The surface this binder covers is a short stretch of beta strand flanked by helices. A histidine and a pair of leucines give it a largely nonpolar patch, while arginines, glutamates and a lysine place charges around that patch. The target is a response regulator from Burkholderiales, possibly just one domain of it, and the binder is a nanobody of 113 residues.

Target sequence: MTALMPTVLLFEPHFVLRRTVAAAARQLGIAEVHEAATLHAADKLARLQRYDLVIIALDGAAVADIDAFAKRCNASRVIGLQAPGSSVHCAAVSDTLHKPLKVKSLLGYLKARHVAVMSDSAEAGPG

Starting nanobody: QVQLVESGGGLVQPGRSLRLSCAASGYSSDYFVEAWYRQAPGKQRELVASIFPSGRTKYADSVKGRFTISRDNGKNTVYLQMNSLKPEDTAVYYCNVITDDYWGQGTQVTVSS

The two are predicted to dock like this:
């Protein structure tokens, strides 16, 4: 693990979906992924450290609970995962990806957000 | 599936030390954030220490400088070294994989004259 690797909090109750992308991201060295199966776990982790990216399965809990968590988690960026055929709206989540989360999609997203963060003498990008 | 077994609790005098162990089976512990929690009588369970996949650690303010969490990847075991124990440390101690998927059964630590 390198000191420059971005930190990602992944809230996804579905074991296989969560573990597959987290394991691939670790194997490829693109992010340090911390896994949460419940919003309670996600909240515990977000209180322990600030994350570069928080990814929230939008079908993983009640929308009101997800919205409250996203507002308080104080991450650099918060994105949602939409289940197939779902269009859950969460005001505190400004961008979404579709399940299953693919590691290449994550990598492309992190590279774009890394460049924006590295220009921190200017205002950070949205959301 | 995954099982966590705590050991190492007991009755000790103030100022003494104990080392708790949490042996994991059914997964590799170096992929998860793992933690020790404790619950004193009549109180809510509280986080004591956590260890991240990177090896980074975090501690509750009440135990900083006295307790050390560590992991032995070869034994798939997480430890809590507890030094300079105080009566306030009396509790049942639980290990947990913070995903909230897995908990141990708990081990009693009693610090008393």

Every structure here is modeled, and every verdict on binding is a prediction drawn from those models, with nothing measured. Residues are numbered sequentially along each chain, without an antibody numbering scheme.

At the start, all three binding loops reach the target. CDR1 lies by target R19 and R26 and extends to H34 and L45. CDR2 meets target E32, H34, L48 and Q49, and CDR3 touches target E35, A37, K44 and L45. Each step makes one swap in the current lead, the best design so far, and is judged against it.

## Step 1: I98V

What happens when I98V trims one carbon from a CDR3 side chain? The design ranks far worse, so isoleucine stays. Binder I98 rests against K44 and L45 on a target helix, whereas the valine variant cannot be placed reliably on the target. Valine may be too short to fill this spot, though there are no trustworthy new contacts to confirm that.

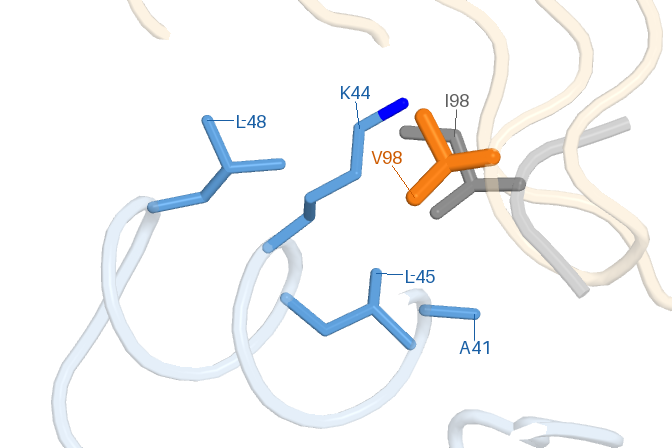
The I98V swap, with the old side chain in gray, the new one in orange, and target A41, K44, L45 and L48 in blue. Throughout, dashed lines are the polar contacts of just the one model drawn; the description keeps to bonds found in a majority of the models.

## Step 2: T99V

Next door, how does T99V fare, trading a hydroxyl for a methyl group? It is computed to be favorable and joins the current lead. Like threonine, valine lies against target E35 and forms a backbone-to-backbone hydrogen bond with target A37. It also reaches target A36, and binder Y31 picks up contact with target R19. A nonpolar group of similar shape probably suits the neighboring alanine better than a hydroxyl does.

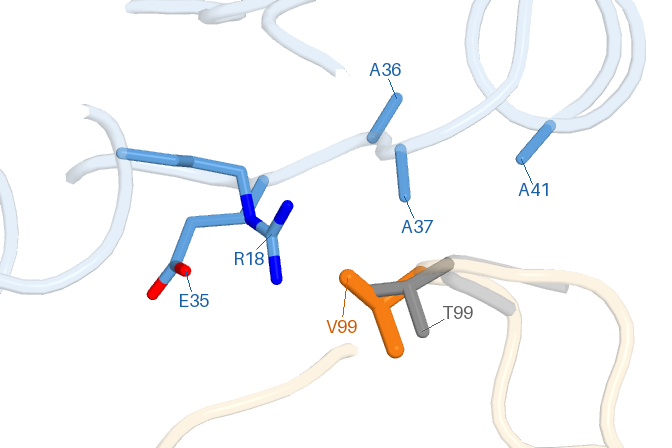
T99V beside target R18, E35, A36, A37 and A41.

## Step 3: F52Y

What does F52Y do by adding a hydroxyl to a CDR2 ring? This variant ranks worse, and phenylalanine remains. In the current lead, binder F52 touches target H34 and Q49, while tyrosine keeps only H34. The polar tip may need room or a hydrogen-bond partner that this site does not offer.

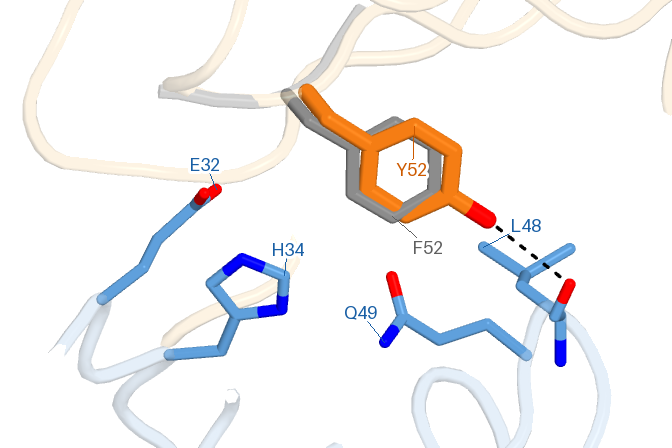
F52Y among target E32, H34, L48 and Q49.

## Step 4: V99I

How does CDR3 take the extra carbon of V99I? The swap is computed to be strongly unfavorable and is dropped. Isoleucine preserves valine's contacts with target E35 and A36 and the backbone bond to A37, but binder F32 loses touch with target E35. Crowding between the loops is one possibility, although so small a contact change hardly explains so large a fall.

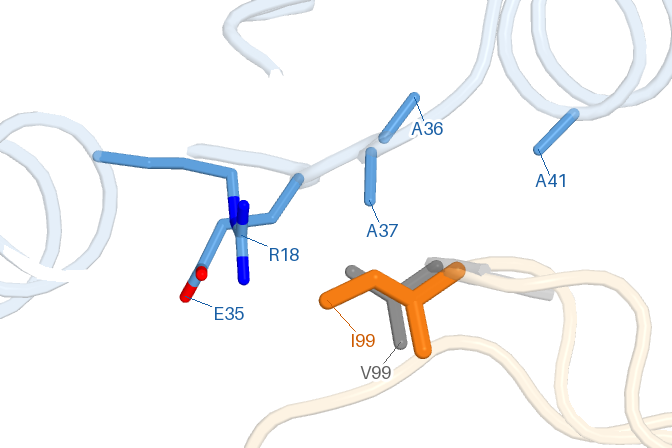
V99I with target E35, A36 and A37 nearby.

## Step 5: D101G

What follows when D101G removes an acidic side chain from CDR3? The result ranks far worse, leaving aspartate in place. Binder D101 forms a salt bridge, a pairing of opposite charges, with target K44, and glycine makes no lasting contact. Losing that pairing is the likely cost, and glycine's flexibility may loosen the loop as well.

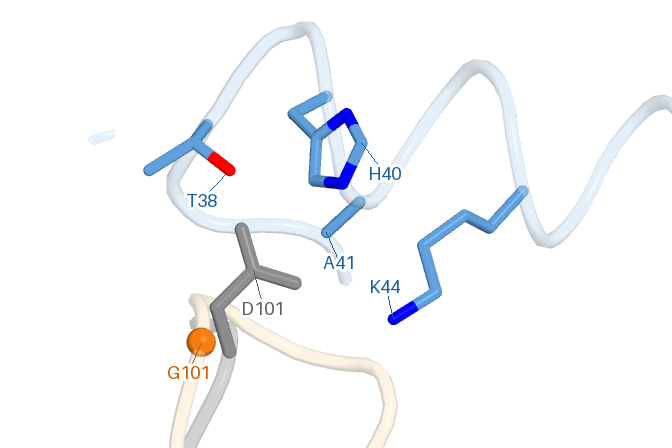
D101G near target T38, H40, A41 and K44.

## Step 6: D101Y

And if D101Y puts a large aromatic group there? It is computed to be strongly unfavorable, so the current lead keeps D101. The aspartate pairs with target K44, but with tyrosine no dependable arrangement of the complex emerges. Since both a tiny and a bulky replacement fare badly, the missing negative charge is the simplest shared explanation.

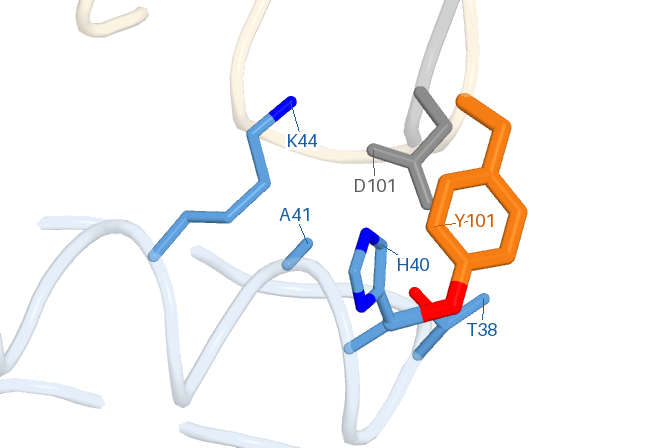
D101Y alongside target T38, H40, A41 and K44.

## Step 7: N96S

At the base of CDR3, what comes of shortening a polar side chain with N96S? The ranking is about the same, and asparagine is retained. Binder N96 hydrogen-bonds to target K44, which serine only grazes. This bond appears to matter much less than the salt bridge from binder D101 to the same lysine.

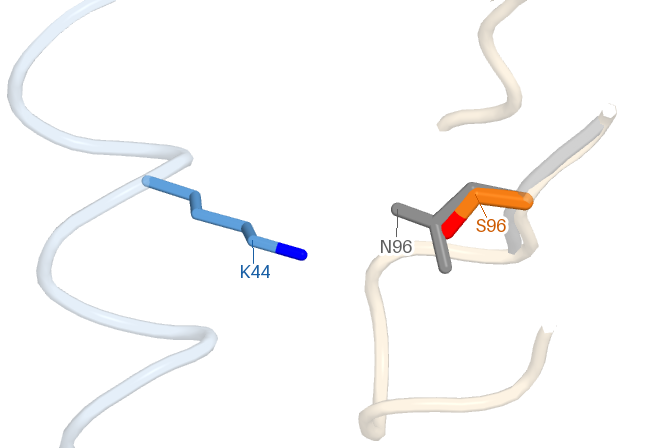
N96S next to target K44.

## Step 8: D30E

Over in CDR1, what is the effect of D30E, which keeps the charge but lengthens its reach? The swap is computed to be roughly neutral and is not carried forward. Binder D30 makes a salt bridge with target R26, while glutamate finds no stable partner. A charge pair at the rim may add little because water serves both groups nearly as well.

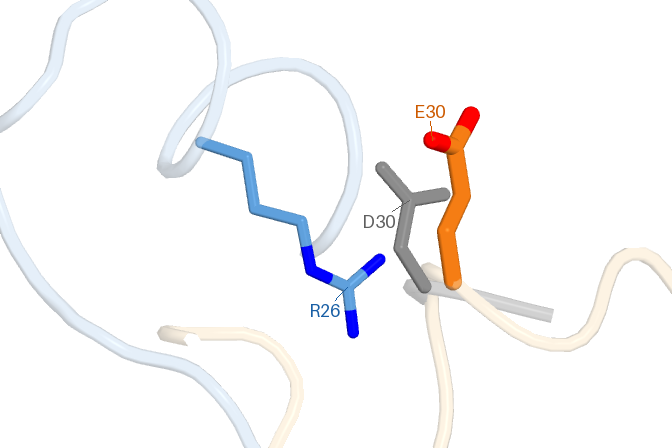
D30E shown with target R26.

## Step 9: D30W

How does the design respond when D30W replaces that acid with a bulky double ring? It ranks about level with the current lead, which stays unchanged. The salt bridge to target R26 disappears, and tryptophan does not settle against the target. Meanwhile, binder Y31 gains a backbone hydrogen bond to target R26 and loses contact with target R19. These shifts may offset each other, or position 30 may simply be forgiving.

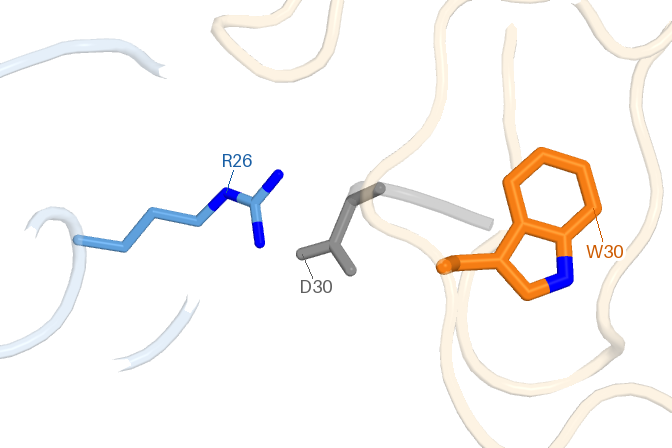
D30W beside target R26.

## Step 10: I98L

What changes when I98L moves a branch in this CDR3 side chain without altering its size? Leucine ranks worse and is set aside. In the current lead, binder I98 sits against target A41 and L45. Leucine meets target K44 and L45 instead, and binder Y31 gains a backbone hydrogen bond to target R26. The contacts alone do not explain the decline, which suggests that exact shape matters here.

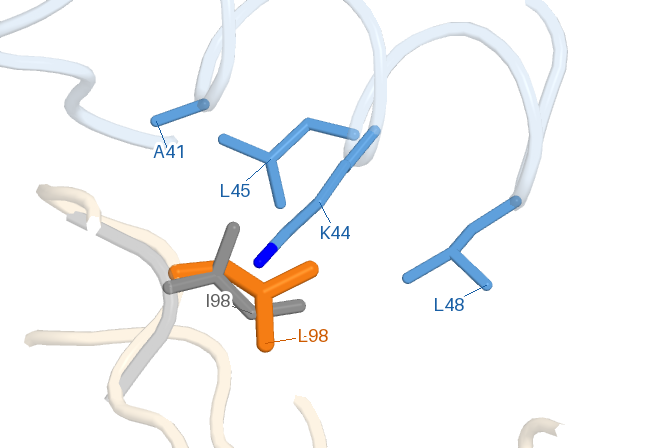
I98L with target A41, K44, L45 and L48.

## Step 11: P53N

How does CDR2 fare when P53N exchanges a rigid ring for a polar amide? The swap is computed to be unfavorable, so proline stays. Binder P53 leans on target E32 and H34, whereas asparagine gives up that packing for a hydrogen bond to the backbone of target V33. The new bond apparently does not repay the lost packing, or perhaps the stiffness that proline lends a loop.

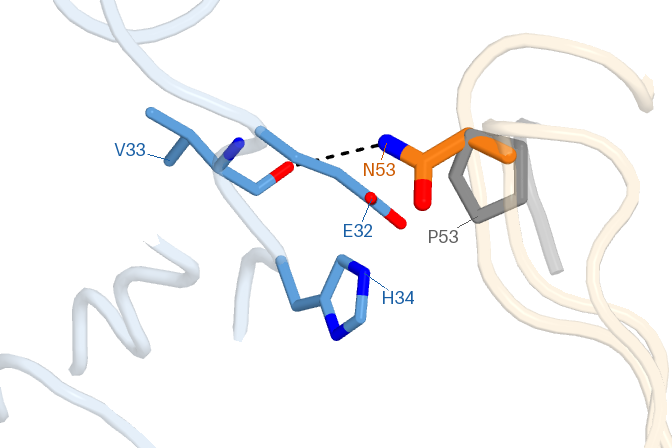
P53N by target E32, V33 and H34.

## Step 12: F32Y

What does an added hydroxyl do on a CDR1 ring, as in F32Y? The design ranks better and becomes the current lead. Binder F32 touches only target E35 at this stage, while tyrosine spans target R19 and E35. Elsewhere, binder D100 comes against target A37, and binder Y31 loses its packing with target R26.

A ring with a polar tip plausibly suits these charged neighbors, though the other shifts may contribute. The same chemical change ranks worse at binder position 52, so its value depends on the surroundings.

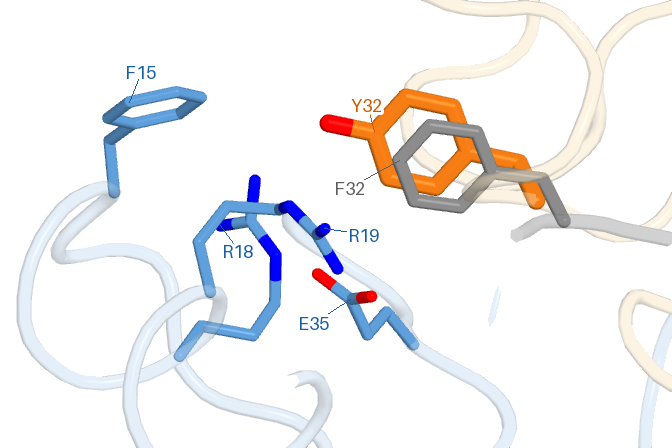
F32Y amid target F15, R18, R19 and E35.

## Step 13: D30S

With tyrosine now at position 32, how does the small, uncharged side chain of D30S compare? It leaves the ranking essentially unchanged, and D30 is kept. Aspartate holds target R26 through both a backbone hydrogen bond and a salt bridge, while serine merely brushes it. Glutamate, tryptophan and serine all come out about even, suggesting that this pairing contributes little overall.

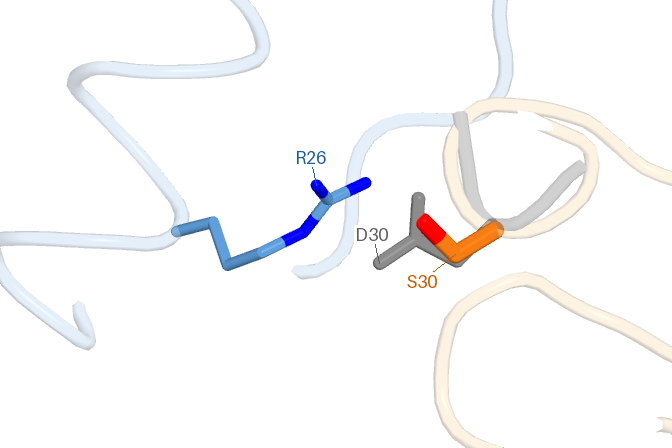
D30S near target R26.

## Step 14: I98F

What happens when I98F brings an aromatic ring into CDR3? The swap is computed to be favorable, and the current lead adopts it. Where isoleucine touches target A41 and L45, phenylalanine lies across target K44, L45 and L48. Its broad, flat face probably covers more of the nonpolar surface formed by the leucines and the lysine's carbon chain.

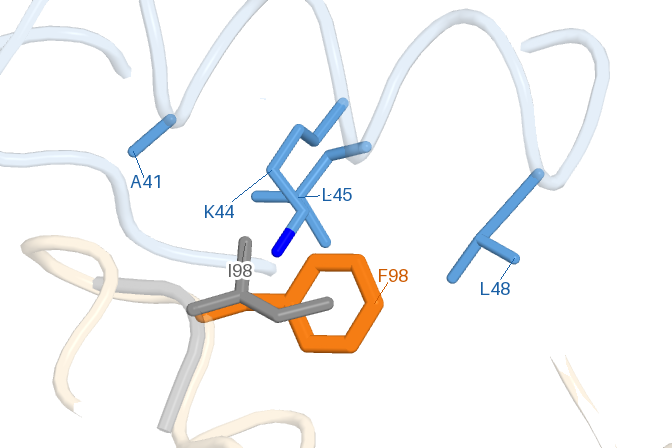
I98F alongside target A41, K44, L45 and L48.

## Step 15: D101I

How does a branched hydrocarbon do further along CDR3, with D101I? It ranks far worse and is discarded. By now binder D101 nestles against target H40 and K44, hydrogen-bonding to the histidine and forming a salt bridge with the lysine. Isoleucine's side chain can make neither bond, and the variant's placement on the target is uncertain. As with glycine and tyrosine, the outcome points to a need for the acidic group.

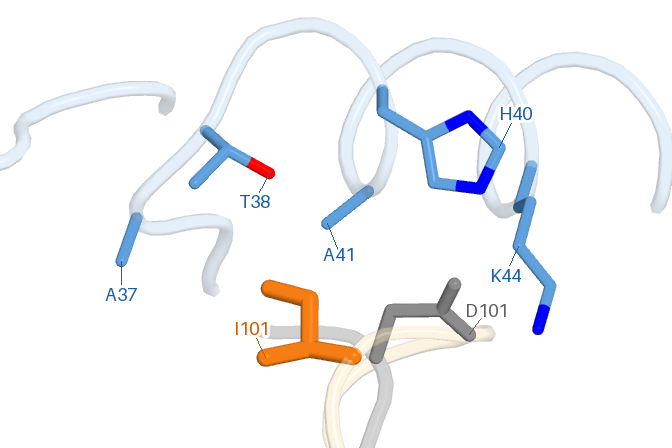
D101I, with the variant laid onto the earlier design's pose, near target A37, T38, H40, A41 and K44.

## Step 16: F98V

What does F98V do in a design that has changed since valine was first tried here? It is computed to be unfavorable, so F98 remains. Valine touches target A41 and L45 but gives up the ring's contacts with target K44 and L48. This supports the earlier inference that valine covers too little of the helix.

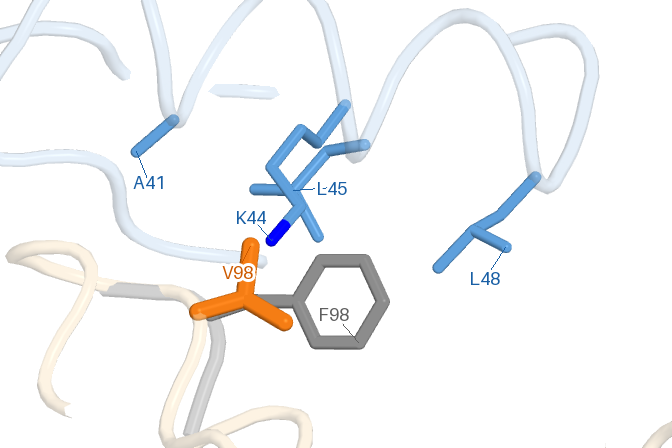
F98V beside target A41, K44, L45 and L48.

## Step 17: K58L

At the end of CDR2, what results when K58L replaces a positive side chain with a nonpolar one? The two designs rank about equally, and lysine stays. Binder K58 hydrogen-bonds to the backbone of target L48, while leucine scarcely reaches that residue. The bond seems dispensable, perhaps because it competes with water and restrains a flexible side chain.

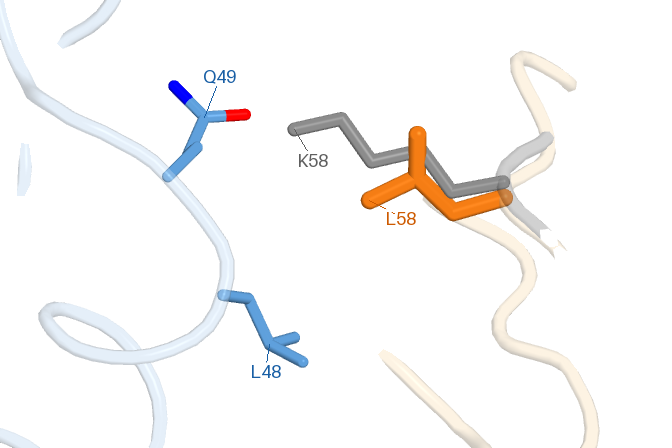
K58L next to target L48 and Q49.

## Step 18: F98W

How does CDR3 respond to the larger ring system of F98W? Tryptophan ranks far worse, and the current lead keeps phenylalanine. Binder F98 covers target K44, L45 and L48, but the tryptophan variant yields no reliable model of the complex. Its ring may be too large for the space, although there are no new contacts to check that against.

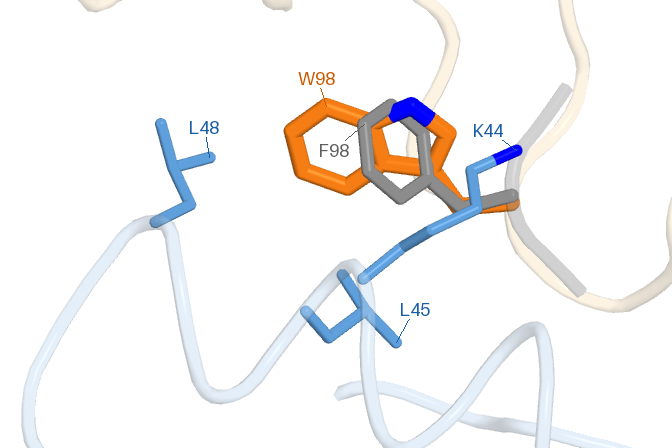
F98W with target K44, L45 and L48.

## The resulting design

The overall best design carries F32Y+I98F+T99V. It ranks far better than the starting nanobody, and its interface is predicted with confidence.

Final sequence: QVQLVESGGGLVQPGRSLRLSCAASGYSSDYYVEAWYRQAPGKQRELVASIFPSGRTKYADSVKGRFTISRDNGKNTVYLQMNSLKPEDTAVYYCNVFVDDYWGQGTQVTVSS

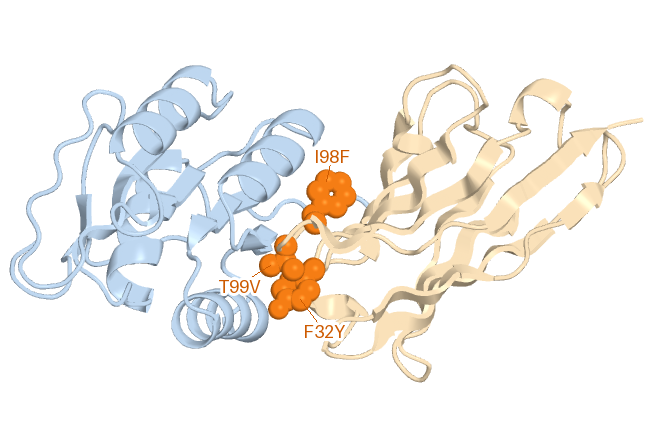
The whole final complex, with the target in pale blue, the binder in pale orange, and the side chains changed by F32Y+I98F+T99V as orange spheres.

Against this target, the predictions favor a CDR3 that combines close nonpolar fit with a well-placed negative charge. Binder position 98 does best with phenylalanine across target K44, L45 and L48. Position 99 prefers a compact valine against target E35 and A36, with its backbone bonded to target A37. Position 101 calls for aspartate facing target H40 and K44.

In the other loops, the predictions favor tyrosine at binder position 32, by target R19 and E35, and phenylalanine and proline at positions 52 and 53, against target H34. Binder D30, N96 and K58 make polar contacts, yet the swaps tried there barely move the ranking, so these positions appear to offer some freedom.

The choices computed to be unfavorable are valine, leucine or tryptophan at binder position 98, isoleucine at 99, tyrosine at 52, asparagine at 53, and every uncharged replacement tried at 101. A design is expected to do best when it avoids these, keeps the acid beside target K44, and matches each nonpolar side chain to the space available.